The target was a carrier domain-containing protein from Pseudomonas, with the sequence: MRDAIFTIIHGALVEVNATRKEKIDLSSIDSLALYGTTGVFDSMQLVSFLAAVEEGLDDELGIEISLTSEKAVSQTISPFSSVSCLMDFIIAEQQPLLASA

The starting binder was a nanobody, numbered here sequentially along its chain: QVQLVESGGGVVQAGGSLRLSCAASGSLSNALLMAWYRQAPGNVRRLVAAIFAKSGKTNYEDSVRGRFTISRDNAENTVSLQMNSLKPEDTAIYYCNVQQARRGLVVGVDSWGQGTQVTVSS

Predicted starting complex, target first:
Amino acid sequence: MRDAIFTIIHGALVEVNATRKEKIDLSSIDSLALYGTTGVFDSMQLVSFLAAVEEGLDDELGIEISLTSEKAVSQTISPFSSVSCLMDFIIAEQQPLLASA
Amino acid sequence: QVQLVESGGGVVQAGGSLRLSCAASGSLSNALLMAWYRQAPGNVRRLVAAIFAKSGKTNYEDSVRGRFTISRDNAENTVSLQMNSLKPEDTAIYYCNVQQARRGLVVGVDSWGQGTQVTVSS
């Protein structure tokens, strides 16, 4: 599951790179800062990227999740701090037994 | 969890080709993703190519796009990586990875092979 989620995120970044003047370095994705002071996206770019990730998660894995929901944006540790944080958030949302406890 | 065995590695001159194969013990019918990773000396393991089981859509690292092709043979329970136009920077240990859905686990289960060495000499 984690590697499948990683591959979805990687594919979305490849698509973003197709339209950027300054290419995002995809060789060290796990620590890639997405949004914030050192992040690669402004707010509109982030929303477009997250939409691509949401589509891939649904299309390939059957995961229905909103990455721009109130829950996602109100996290103590932002899921948009890095790709690793985003993956951790997605994985945590797929564990309803733990969330319900 | 399936057992994965890679084969097809070896020594080849720059510009040459190799075909890696990954045989799975057990069913891949619940696979979500099959992938090849590589680890060069002194570096972390990185994605090279992936294929989604549901759609067959492929994803490639930029440095191998157009040179490498991932494919799956459901009848033979194998995943292959055709590597053309090899360069010295492709030298690495190549690992097969399969991510499977598993009842009772939200995240699923990874399987990794032990790796096969690819060495590209100039």
């Amino acid at each position: 599951m984690r590697d499948a989620i990683f591959t979805i995120i990687h594919g979305a970044l490849v698509e973003v790179n197709a339209t950027r003047k300054e290419k995002i370095d995809l060789s060290s994705i796990d620590s890639l800062a997405l949004y914030g002071t050192t992040g690669v996206f402004d707010s509109m770019q982030l929303v477009s990227f997250l939409a691509a990730v949401e589509e891939g998660l649904d299309d390939e894995l059957g995961i229905e999740i909103s990455l721009t929901s109130e829950k996602a944006v109100s996290q103590t540790i932002s899921p948009f701090s890095s790709v690793s944080c985003l993956m951790d958030f997605i994985i945590a949302e797929q564990q309803p037994l733990l969330a319900s406890a | 969890q399936v057992q994965l065995v890679e084969s097809g590695g070896g020594v080849v001159q720059a510009g040459g080709s190799l075909r890696l194969s990954c045989a799975a013990s057990g069913s891949l019918s619940n696979a979500l993703l099959m992938a090849w990773y590589r680890q060069a000396p002194g570096n972390v393991r990185r994605l090279v190519a992936a294929i989604f089981a549901k759609s067959g859509k492929t994803n490639y690292e930029d440095s191998v796009r157009g040179r490498f092709t991932i494919s799956r043979d459901n009848a033979e329970n194998t995943v292959s990586l055709q590597m053309n136009s090899l360069k010295p920077e492709d030298t690495a240990i190549y690992y097969c990875n399969v991510q499977q859905a598993r009842r009772g686990l939200v995240v699923g289960v990874d399987s990794w092979g032990q790796g096969t060495q690819v060495t590209v000499s100039s």

All structures and effects described were computed, and none was confirmed by experiment.

Under the first mutation, Val106→Pro in the binder's CDR3, predicted affinity held steady. Valine had only grazed the target's Met1 and Gln94, and proline lay just as loosely against Leu61, Ile63 and Gln94. In the binder's framework, Tyr37 gained a hydrogen bond to target Asp3, while Arg46 lost one to the backbone of target Ser27. The starting sequence remained the current lead.

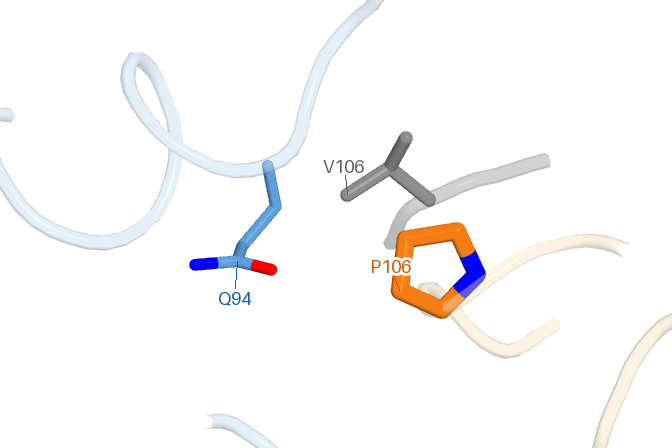
Val106→Pro near Gln94, with the old binder laid onto the new pose, the old side chain in gray, the new one in orange and the target in blue. Each close-up shows one of several predicted models, with close polar atoms joined by dashes; the text counts only contacts that most of the models share.

Given Phe52→Ile in CDR2, the model expected greatly diminished binding. The phenyl ring had rested on the target's Thr7, Ile8 and Glu60, and with isoleucine no reliable complex was found. Hydrophobicity alone seemed insufficient, perhaps because a compact, branched side chain could not cover the same surface.

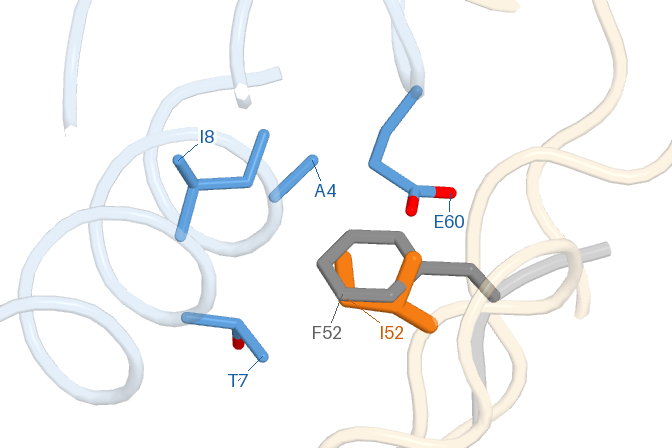
Phe52→Ile with target Ala4, Thr7, Ile8 and Glu60.

Once Leu33→Asn was introduced in CDR1, the nanobody became a much weaker binder in the prediction. Leucine had lain against Ala4 and Thr7 on a target helix, whereas the variant could not be placed with confidence. Asparagine is similar in size, but its amide probably suited these methyl-bearing residues poorly.

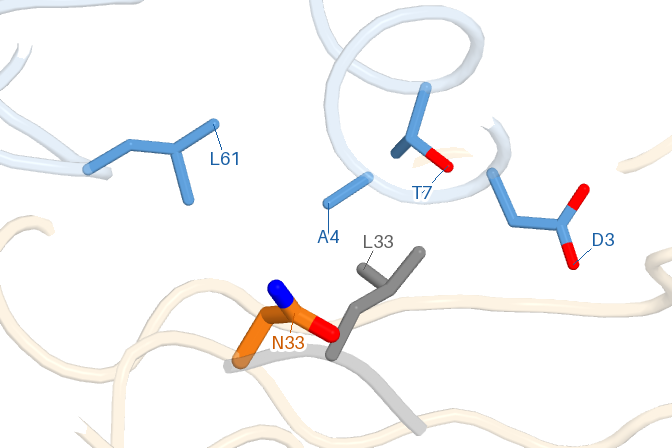
Leu33→Asn with target Asp3, Ala4, Thr7 and Leu61.

Introducing Lys54→Asp into CDR2 sharply lowered the computed affinity and left the binding mode uncertain. Lysine had made only glancing contact with the target's Asp59 and Glu60, but charges act at a distance. Reversing its charge beside these acidic residues plausibly turned attraction into repulsion.

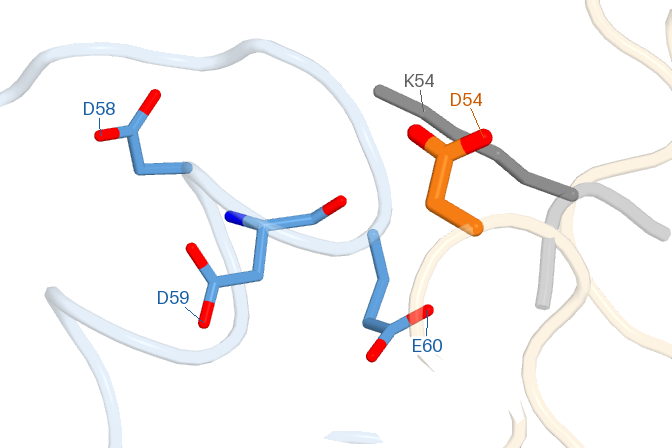
Lys54→Asp with target Asp58, Asp59 and Glu60.

Phe52→Leu seemed, in the model, to hurt binding, though less severely than isoleucine had. No dependable pose emerged to show what replaced the ring's contacts with target Thr7, Ile8 and Glu60. The result again suggested that an aliphatic side chain was a poor substitute for a broad, flat ring.

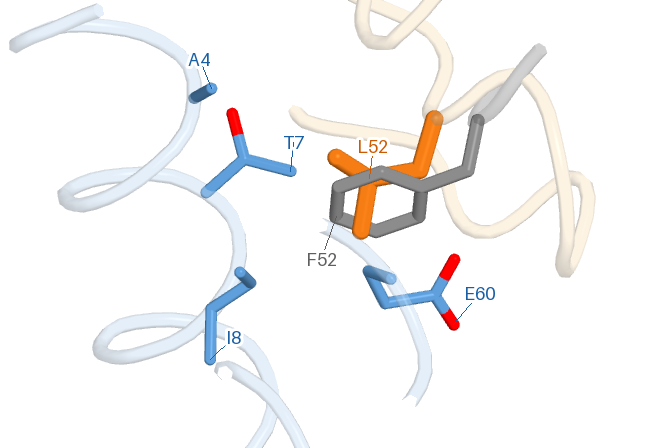
Phe52→Leu with target Ala4, Thr7, Ile8 and Glu60.

Under Val106→Tyr, predicted affinity stayed about level. The larger side chain settled against the target's Met1 and Ile63, where valine had made little contact, but binder Leu47 lost its packing on target Phe6. These changes may have offset each other, and the mutation was not kept.

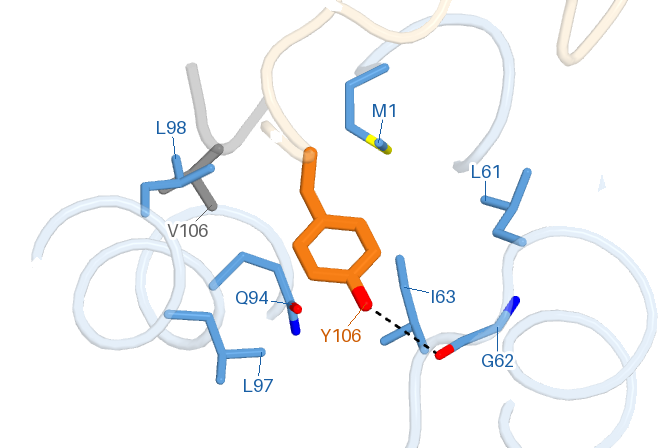
Val106→Tyr with target Met1, Leu61, Ile63, Gln94 and their neighbors.

Given Ser55→Lys in CDR2, the expected binding was diminished. Serine had formed a hydrogen bond to target Glu60, and the lysine variant had no trustworthy pose. Although a positive charge might appear well matched to glutamate, a short hydroxyl probably fitted this spacing better than a long, flexible amine.

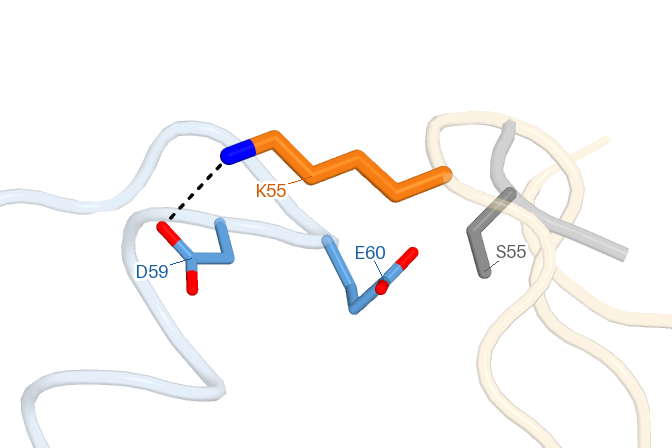
Ser55→Lys with target Asp59 and Glu60.

With Leu32→Met in CDR1, the nanobody was predicted to bind neither more tightly nor more weakly. Methionine packed against target Leu61 as leucine had, so a flexible nonpolar chain apparently served equally well.

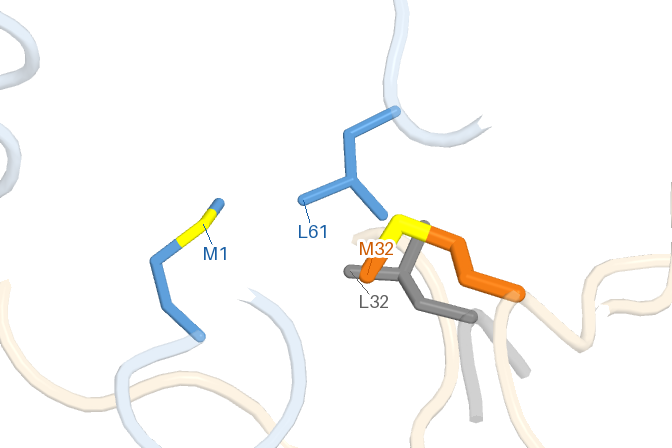
Leu32→Met with target Met1 and Leu61.

Introducing Leu32→Val kept the computed affinity about where it was. Despite being shorter, valine still reached target Leu61, suggesting that keeping this hydrophobic contact mattered more than exact size. The current lead was still the starting sequence.

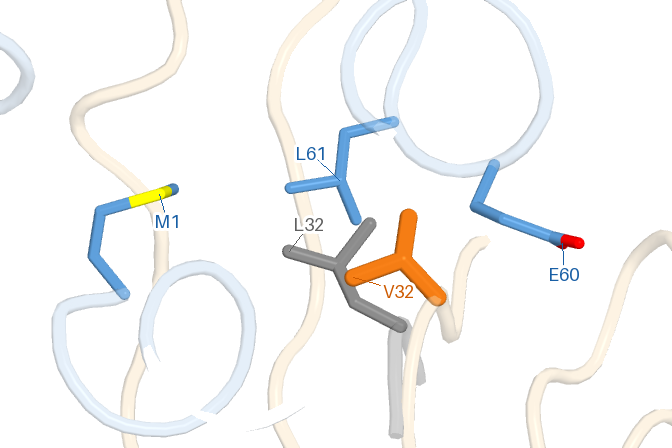
Leu32→Val with target Met1, Glu60 and Leu61.

Gln99→Tyr in CDR3 appeared to help predicted binding greatly. Glutamine had packed against target Met1 and formed a hydrogen bond to its backbone. Tyrosine gave up that bond but extended the packing from Met1 to Ala4 and Leu61. Covering this nonpolar patch with a ring was probably worth more than the polar contact, and this design became the current lead.

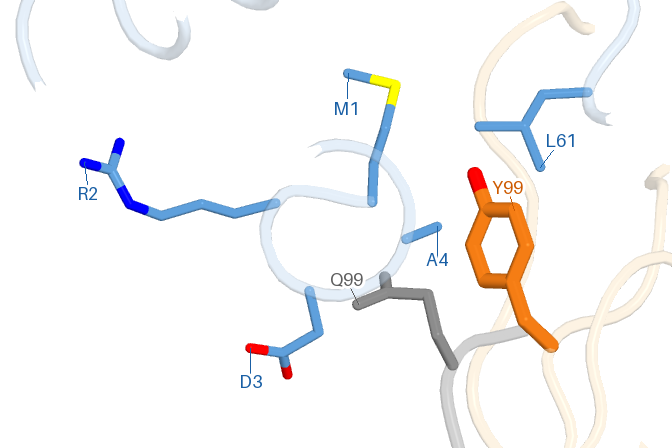
Gln99→Tyr with target Met1, Arg2, Asp3, Ala4 and Leu61.

Under Tyr99→Arg, modelled affinity fell steeply from that of the current lead. The ring's packing on target Met1, Ala4 and Leu61 gave way to an uncertain complex. Arginine is also large, but its charged tip was presumably ill suited to that nonpolar surface, so tyrosine stayed.

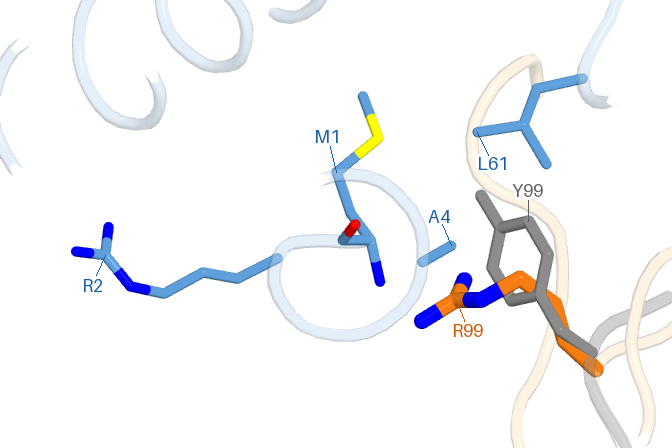
Tyr99→Arg with target Met1, Arg2, Ala4 and Leu61.

Given Leu32→Ile, the model expected diminished binding. Where leucine had packed on target Leu61, isoleucine only brushed it and Glu60. Binder Tyr99 also lost contact with Leu61, and binder Lys54 exchanged its packing on target Glu60 for a hydrogen bond to the backbone of Asp59. A new salt bridge between binder Lys57 and target Glu15 did not compensate. Looser packing was a likely cause, but branching alone could not explain it, since valine had been tolerated, albeit before Tyr99 was present.

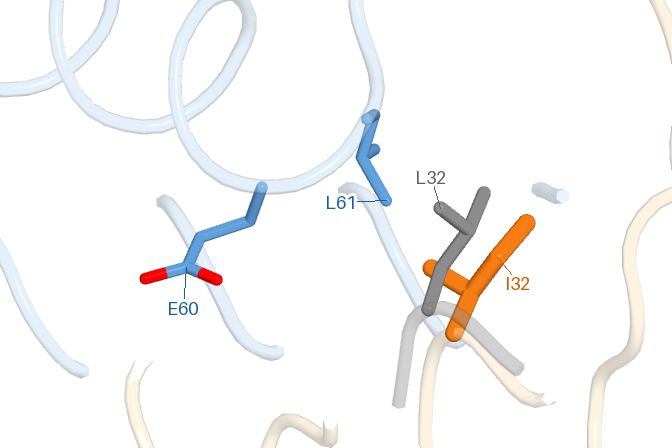
Leu32→Ile with target Glu60 and Leu61.

Once Leu33→Met was introduced, the nanobody became a tighter binder in the prediction. Methionine retained leucine's contacts with target Ala4 and Thr7, and binder Tyr37 now packed against and hydrogen-bonded to target Asp3. Meanwhile, binder Asn59 lost its bond to the backbone of target Thr7, and binder Tyr99 its packing on target Leu61. The flexible nonpolar chain may have let the surfaces settle better, although this mixed exchange did not fully explain the gain. The design, carrying Met33 and Tyr99, became the current lead.

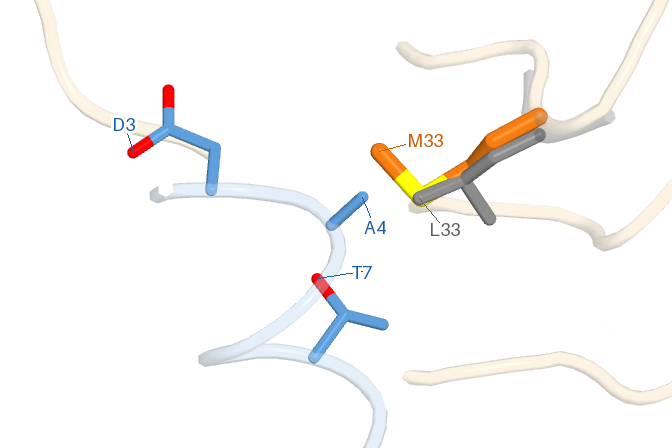
Leu33→Met with target Asp3, Ala4 and Thr7.

Introducing Phe52→Asp lowered predicted affinity drastically, and no credible pose was obtained. The mutation removed the ring that had covered target Thr7, Ile8 and Glu60, and probably added repulsion by putting a carboxylate near that glutamate.

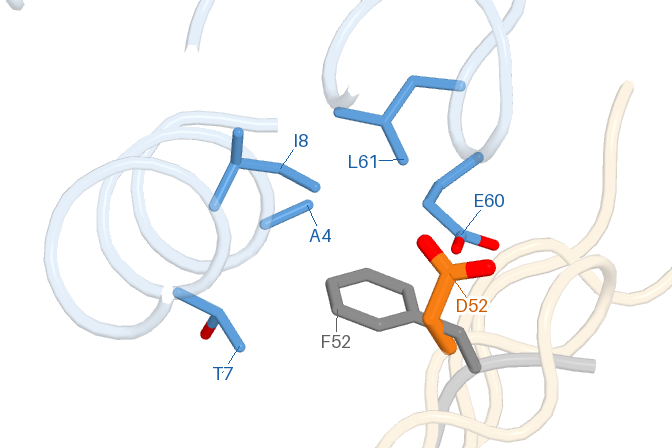
Phe52→Asp, with the variant laid onto the earlier design's pose, beside target Ala4, Thr7, Ile8, Glu60 and Leu61.

Leu105→Ala in CDR3 seemed not to matter for computed binding. Leucine had packed on Ala101 at the target's C-terminus, whereas alanine made no consistent contact. Binder Val106 and Val107 also came away from target Leu97 and Leu98, respectively. These peripheral contacts apparently contributed little, and the current lead was unchanged.

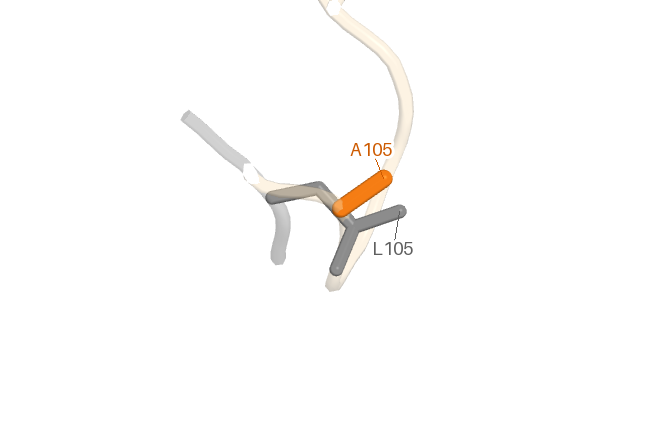
Leu105→Ala, with the old binder laid onto the new pose and no target residue close enough to be drawn.

Under Leu32→Asp, predicted affinity dropped sharply. Aspartate gave up leucine's packing on target Leu61 and merely skimmed that residue and Glu60. Binder Asn59 regained its bond to the target's Thr7 backbone, and binder Tyr99 its contact with Leu61, without rescuing the design. Binder Val106 and Val107 again left target Leu97 and Leu98, but that loss had been harmless in the preceding design. The likelier cause was a negative charge placed beside both a hydrophobic residue and a glutamate.

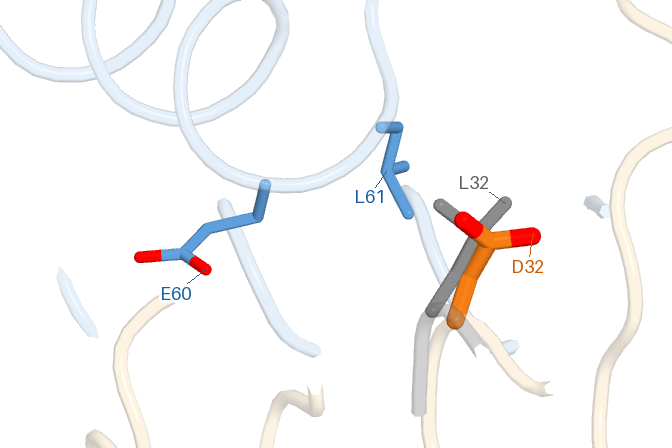
Leu32→Asp with target Glu60 and Leu61.

Given Phe52→His, the model expected much poorer binding and could not settle on a pose. Histidine kept an aromatic ring at the position facing target Thr7, Ile8 and Glu60, but a smaller and more polar one. Together with the isoleucine, leucine and aspartate variants, it suggested that the site needed size, flatness and hydrophobicity at once.

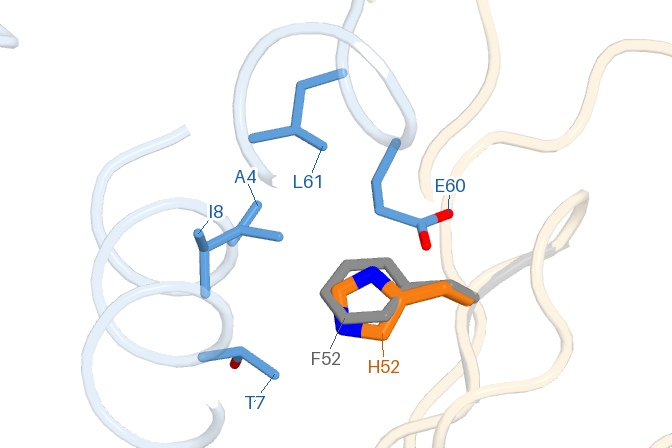
Phe52→His, with the variant laid onto the earlier design's pose, beside target Ala4, Thr7, Ile8, Glu60 and Leu61.

The best design overall combined Gln99→Tyr and Leu33→Met. It had a confidently modelled interface and was predicted to bind far better than the starting nanobody.

Its sequence was: QVQLVESGGGVVQAGGSLRLSCAASGSLSNALMMAWYRQAPGNVRRLVAAIFAKSGKTNYEDSVRGRFTISRDNAENTVSLQMNSLKPEDTAIYYCNVYQARRGLVVGVDSWGQGTQVTVSS

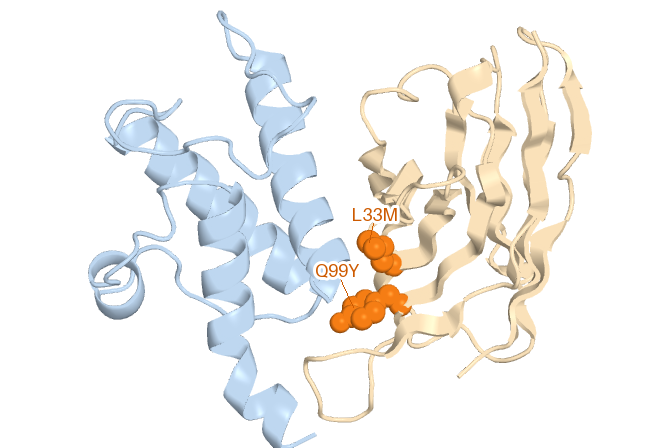
The whole final complex, with the target in pale blue, the binder in pale orange and the side chains that differ from the start as orange spheres.

Taken together, the predictions favored nonpolar coverage of the target's Met1, Ala4, Thr7, Ile8 and Leu61. On the binder, this meant phenylalanine at position 52, where every substitute fared worse, tyrosine at 99, and methionine, ahead of leucine, at 33. Position 32 needed a hydrophobic side chain that stayed against target Leu61, as leucine did, and as methionine and valine did in the starting background. Beside the target's acidic Asp59 and Glu60, the predictions favored retaining binder Lys54 and the small hydrogen-bonding Ser55. Binder Tyr37 also bonded to target Asp3, and binder Asn59 and Asp62 to target His10, though these residues were never varied. Binder positions 105 and 106 tolerated the changes tried but offered no gain.

The predictions argued against aspartate at binder positions 32, 52 and 54, all near target Glu60, and against asparagine at 33, arginine at 99, lysine at 55 and isoleucine at 32. What they favored was a closely fitted hydrophobic and aromatic center, with polar side chains of suitable length and charge around it.